# Editing a minibinder against an Imm33-like domain

The target is an Imm33-like domain-containing protein from Micromonosporaceae.

Target sequence: MVGSSDVTPEQAGLCRRFEALPVAAPAGLNTGVSRSLLSRGRGRSGWLRRRPSSVSWPVYGIRHDVEGGTTGWYLWTGEYSEADDFYVPWHTAHLYERWPEVVPYLALPPGWRFVIAPGYEDVWFDRTDG

Starting binder: QNIARLVYRIIQSLIEMYMELEEIEEEGGGDNPAIRRIKEIVLAYITIYFRLYRRIMSRMIDRRHRKRLARAFRRDDGSAQ

Here is the predicted structure of the unmutated complex.
């Protein structure tokens, strides 16, 4: 019960702002994270001096139903890719340290989505079930 | 596909413009009403183009995610840890 079912005050506040009932994203489960998000700041040659965020923005998140030990979250930056290796599993606990800017959104329930960039935020519900 | 890529490039350029405006504002000592107004306009365009991008891409992304949920992130792979 410790930690894995917790919703932080910041997460709860964000859910209230968008009128969403919070659903924890347990730190011990995996979240899908794109290779582009893992490579933040990489340009055409692998390094851009003072432009890391522009290559790594926007950051998108989509939460699907929880299955197979995941939080249901899929996060990526930049242009979406259909490549088989676009996403890798990443322990959700690491998001708090590595990308604190996505953490406030992690308690949004399945079906919710967000996109963020400097000064920009859009959060919405859209469940497209197959 | 070419349209979706073009829309994405427009969004990226707008985001870069927003970030440059922030740098100019900071170098000028912070809060600048004229720059703030321009930033608001850029954000409005970012919103318009993100909405368009979402419409073009949403069905394809959702289909791919359903496949990935069923296959790529399954913890139980039968190796019996």

All structures and outcomes here are computed predictions of interface quality, untested by experiment.

## Round 1: E16D

Shortening Glu16 to aspartate in the binder's first helix is predicted to be helpful. Both side chains are acidic, and each only grazes the target's Ser54, so the contacts do not explain the gain. The design with E16D becomes the baseline.

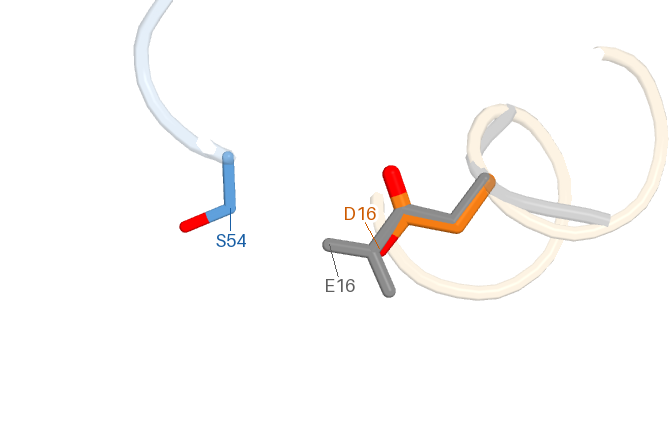
E16D beside the target's Ser54, with the old side chain in gray, the new one in orange and the target in blue. Here and below, any dashes link polar atoms that lie close in one sampled model; the text follows the consensus of the predictions, so the two can differ.

## Round 2: I61N

With I61N in the second helix, the binder scores far below the baseline. Ile61 rests against the target's Trp76 and Tyr80, whereas the asparagine variant has no reliable predicted binding arrangement. A polar amide is probably a poor substitute for branched hydrocarbon against these rings, since burying it costs hydrogen bonds to water. Ile61 stays.

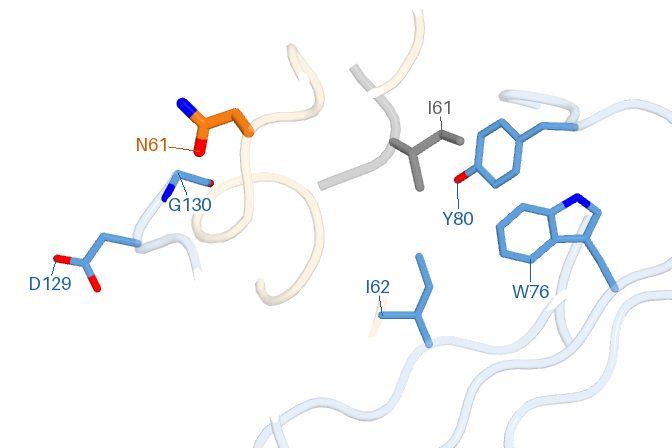
I61N laid onto the earlier design's pose, with the target's Ile62, Trp76, Tyr80, Asp129 and Gly130.

## Round 3: M19E

The first-helix edit M19E is predicted to be very harmful. Methionine lies against the target's Pro52, Trp57 and Pro118, a largely nonpolar group, and with glutamate the binder cannot be placed with confidence. The likely cause is a negative charge at a site that offers it no positive partner. The baseline keeps Met19.

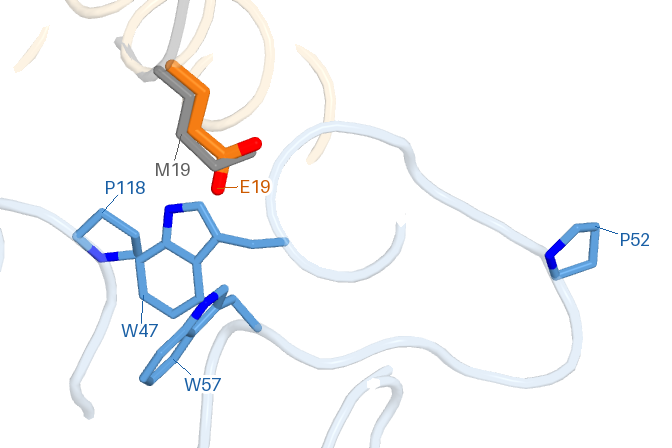
M19E with the target's Trp47, Pro52, Trp57 and Pro118.

## Round 4: D76E

D76E, in the binder's tail loop, scores level with the baseline. Asp76 has no consistent partner, while the longer glutamate reaches the target's Pro89. Elsewhere, the binder's His65 stops packing against the target's Tyr80. These shifts bring no net benefit, and the edit is dropped.

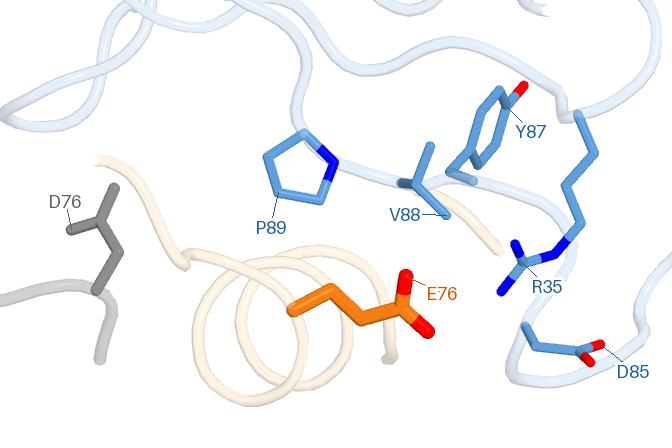
D76E, with the old binder laid onto the new pose, near the target's Arg35, Asp85, Tyr87, Val88 and Pro89.

## Round 5: Y18W

Y18W in the first helix is expected to give a weaker binder. Tryptophan covers the same target residues as tyrosine, Pro118 and Gly119. Elsewhere, the binder's Thr47 picks up the target's Tyr120, while its Met57 loses the target's Tyr80. The bulkier ring may nudge the binder out of its best fit without finding a new partner. Tyr18 remains.

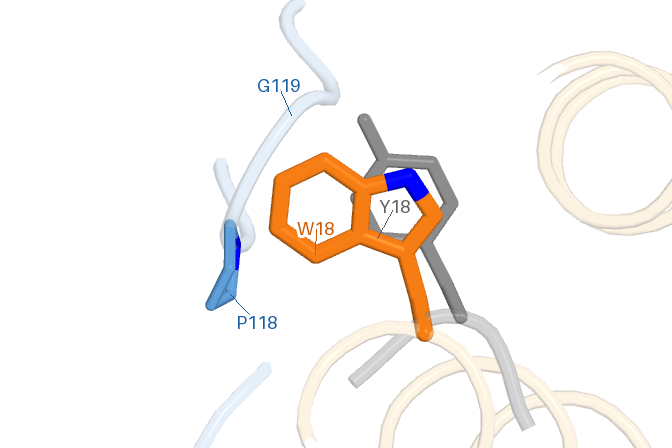
Y18W against the target's Pro118 and Gly119.

## Round 6: H65V

Replacing the second helix's His65 with valine is predicted to be severely harmful. This histidine nestles among the target's Ile62, His64, Tyr74, Tyr80 and Tyr87, and hydrogen bonds to the target's His64 and Tyr87. The valine variant yields no dependable model of the complex. Valine has neither a flat ring nor polar side-chain atoms, so it probably fails on both shape and bonding. His65 is retained.

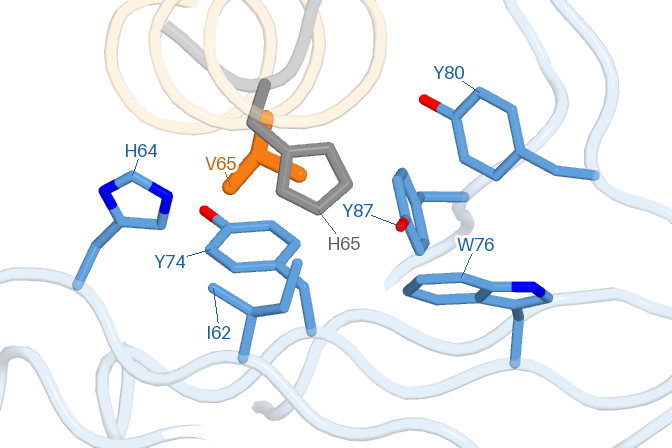
H65V among the target's Ile62, His64, Tyr74, Trp76, Tyr80 and Tyr87.

## Round 7: R64H

R64H, also in the second helix, scores above the baseline. Arginine lies against the target's Glu82, hydrogen bonds to its backbone and forms a salt bridge with the target's Asp84. Histidine gives up the bridge but keeps the Glu82 contacts. It also packs against the target's Tyr80 and Tyr87, and hydrogen bonds to Tyr80 and the backbone of Ala83.

Next door, the binder's His65 trades packing against Tyr80 for a hydrogen bond to it, while the binder's Phe73 leaves the target's Pro89. A compact ring that both packs and bonds seems to be worth more here than a charge pair, which water can weaken. R64H joins the baseline.

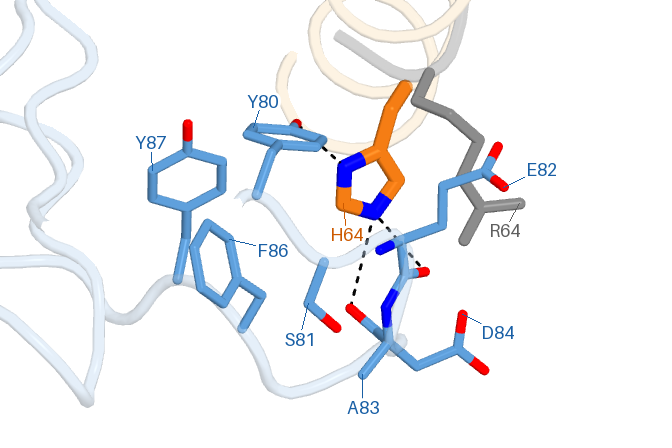
R64H with the target's Tyr80, Ser81, Glu82, Ala83, Asp84, Phe86 and Tyr87.

## Round 8: I46M

The binder carrying I46M in its second helix is expected to be stronger. Isoleucine and methionine both lean on the target's Tyr120, so no new partner accounts for the gain. Methionine's flexible, unbranched chain may settle better against the ring, and it generally suits a helix well. The edit is carried forward.

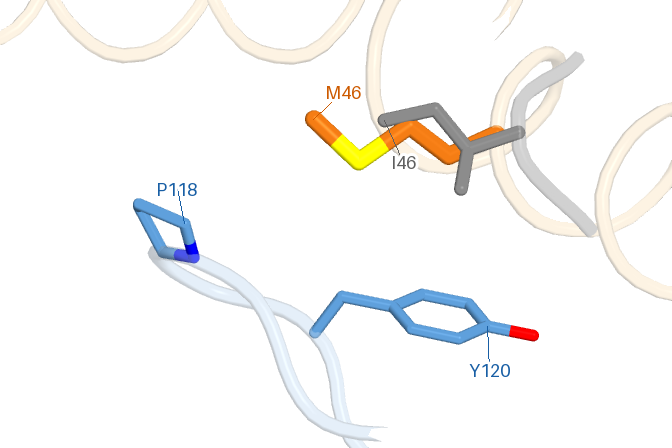
I46M near the target's Pro118 and Tyr120.

## Round 9: F50I

F50I is predicted to be harmless, though no improvement. From the second helix, Phe50 spans the target's Pro58, Tyr60, Val115, Ala117 and Tyr120. Isoleucine holds on to Pro58, Val115 and Tyr120. The binder's Ile11 and Thr47 gain contact with Pro58 and Tyr120, respectively, while its Tyr8 loses a hydrogen bond to the target's Glu79 backbone. Isoleucine appears to cover enough of this hydrophobic patch, but the baseline keeps Phe50.

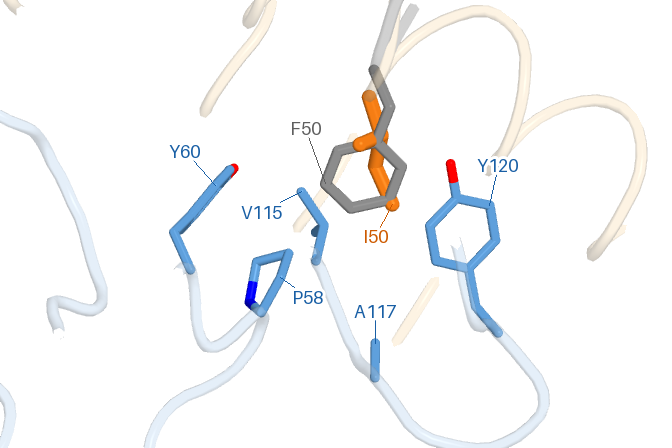
F50I against the target's Pro58, Tyr60, Val115, Ala117 and Tyr120.

## Round 10: F50Y

Adding a hydroxyl through F50Y leaves the design scoring far below the baseline. Of phenylalanine's partners on the target, tyrosine retains only Val115 and Tyr120, and the binder's Tyr53 also loses the target's Tyr60. The hydroxyl may be too polar or too long for the patch, displacing the ring. A seemingly conservative edit can thus cost more than removing the ring altogether. It is discarded.

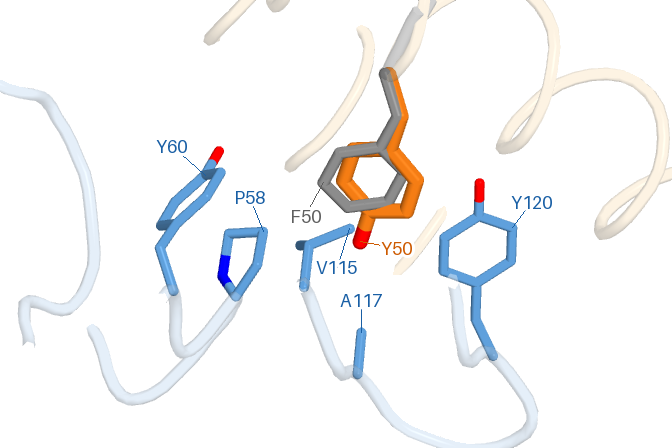
F50Y with the target's Pro58, Tyr60, Val115, Ala117 and Tyr120.

## Round 11: F73L

The tail edit F73L is predicted to be neutral. In the current baseline Phe73 has no lasting hold on the target, and leucine merely brushes the target's Glu67. There is apparently little to lose or gain by this exchange, and Phe73 stays.

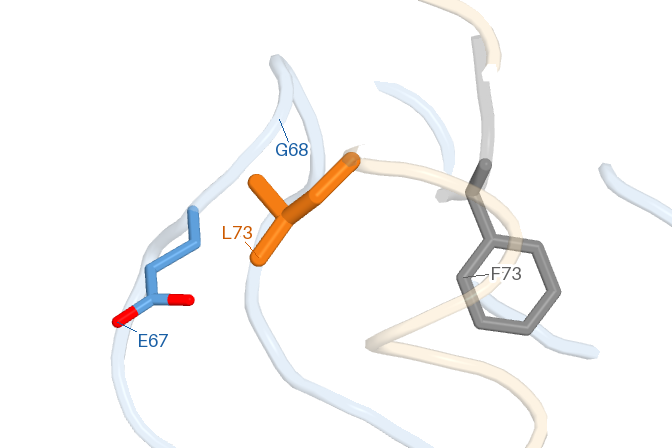
F73L, with the old binder laid onto the new pose, near the target's Glu67 and Gly68.

## Round 12: M60R

With M60R in the second helix, the binder is expected to be about as strong as before. Methionine packs against the target's Tyr80 and Glu82. Arginine only skims Glu82 and forms no salt bridge, despite the opposite charges. Met60's packing therefore looks dispensable, although the baseline keeps it.

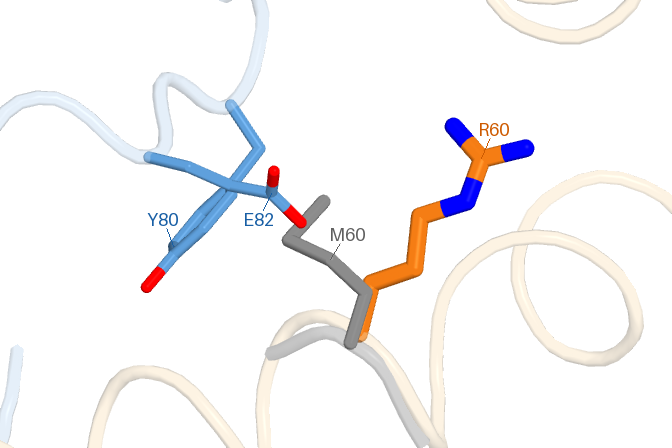
M60R beside the target's Tyr80 and Glu82.

## Round 13: E22K

Reversing a first-helix charge with E22K makes no predicted difference. Glu22 has only glancing contact with the target's Pro118, and lysine finds no regular partner. Elsewhere, the binder's Thr47 gains the target's Tyr120, and the binder's His64 slips off the target's Tyr87. Position 22 probably faces mostly water, where either charge is comfortable. The edit is set aside.

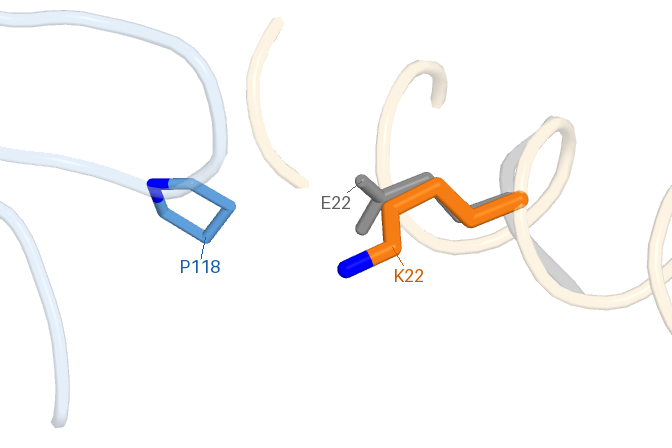
E22K near the target's Pro118.

## Round 14: R68I

R68I, late in the second helix, scores on a par with the baseline. Arginine packs against the target's Tyr74 and Tyr87 and hydrogen bonds to the backbone of its Asp84 and Tyr87. Isoleucine preserves the packing without the bonds, which suggests that those bonds add little or that its nonpolar surface compensates. Arg68 is kept.

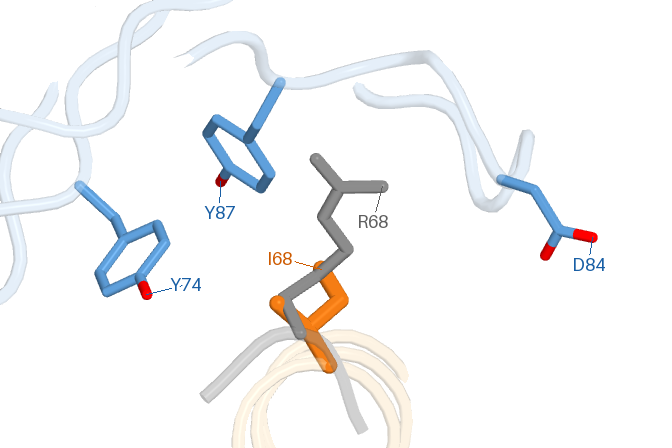
R68I with the target's Tyr74, Asp84 and Tyr87.

## Round 15: F50V

Shrinking Phe50 through F50V is predicted to be harmful. Valine touches the target's Val115 and Tyr120 but misses Pro58, Tyr60 and Ala117. The binder's Ile11 moves onto Pro58, yet its Tyr8 loses the bond to the target's Glu79 backbone, and its Ile15 and Met57 lose the target's Pro118 and Tyr80, respectively.

Valine is probably too small, so Phe50 stays. Across this position's variants, phenylalanine and isoleucine reach Pro58, while tyrosine and valine do not. The patch seems to need a side chain that is both nonpolar and sufficiently large.

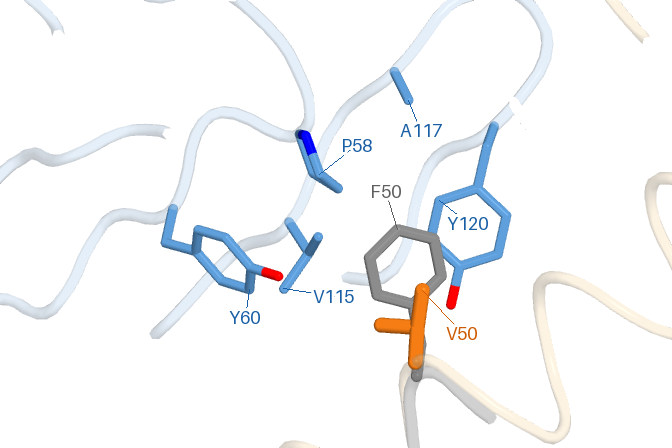
F50V with the target's Pro58, Tyr60, Val115, Ala117 and Tyr120.

## Round 16: R75Y

R75Y in the tail is predicted to be harmless. Arginine makes no persistent contact, whereas tyrosine settles against the target's Pro89. As with D76E, reaching this proline brings no overall gain, perhaps because a flexible tail holds it only loosely. The edit is not adopted.

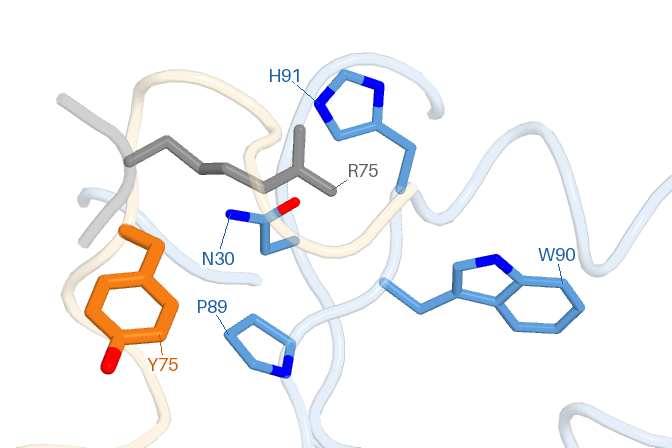
R75Y near the target's Asn30, Pro89, Trp90 and His91.

## Round 17: E23D

The first-helix edit E23D scores about the same as the baseline. Neither acid engages the target consistently, so shortening the side chain leaves the interface much as it was. Glu23 remains.

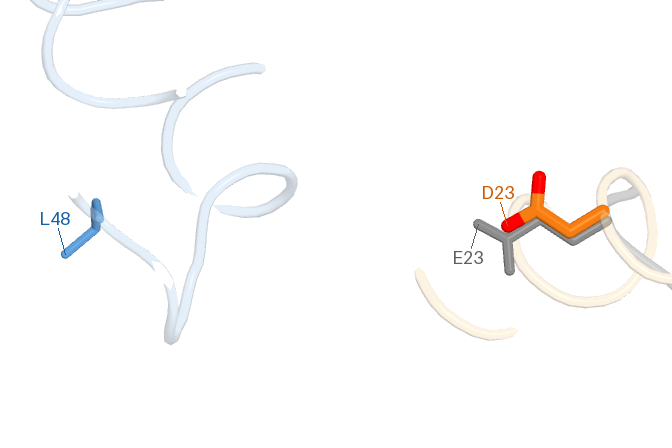
E23D shown with the target's Leu48.

## The resulting design

The best design combines E16D, R64H and I46M. It scores far above the starting binder, and its interface is predicted with confidence.

Final binder: QNIARLVYRIIQSLIDMYMELEEIEEEGGGDNPAIRRIKEIVLAYMTIYFRLYRRIMSRMIDRHHRKRLARAFRRDDGSAQ

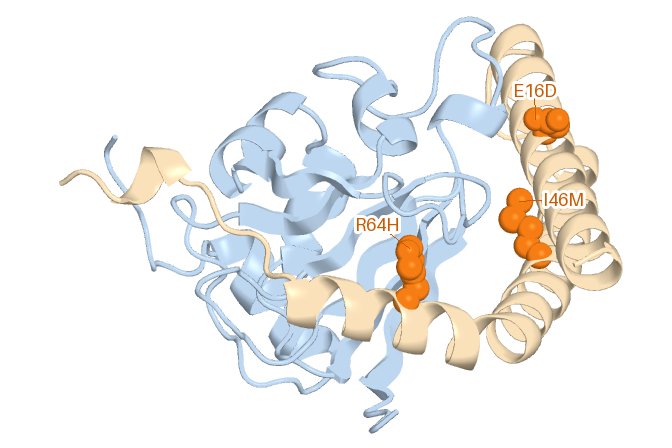
The whole final complex, with the target in pale blue, the binder in pale orange and the side chains that differ from the start as orange spheres.

## What this target wants from a binder

The predictions favor well-fitted nonpolar side chains on the target's hydrophobic patches. Binder position 50 suits phenylalanine or isoleucine against the target's Pro58, Val115 and Tyr120, and position 46 prefers methionine to isoleucine beside Tyr120. Ile61 suits the target's Trp76 and Tyr80, while Tyr18 and Met19 cover its Pro118.

Around the target's Tyr80 and Tyr87, the predictions favor histidines at binder positions 64 and 65, whose rings can pack and hydrogen bond at once. Aspartate is preferred to glutamate at position 16, for reasons that remain unclear. The modelled salt bridges from the binder's Arg5 to the target's Glu79, Arg51 and Arg54 to Asp122, and Asp62 to Arg113 persist, but no edit tests their worth.

The changes to avoid, on these predictions, are added polarity or charge at binder positions 19, 50 and 61, valine at 50 or 65, and tryptophan at 18. Positions 22, 23, 60, 68, 73, 75 and 76 tolerate the edits tried without benefiting, so an extra contact alone is no promise of a better design.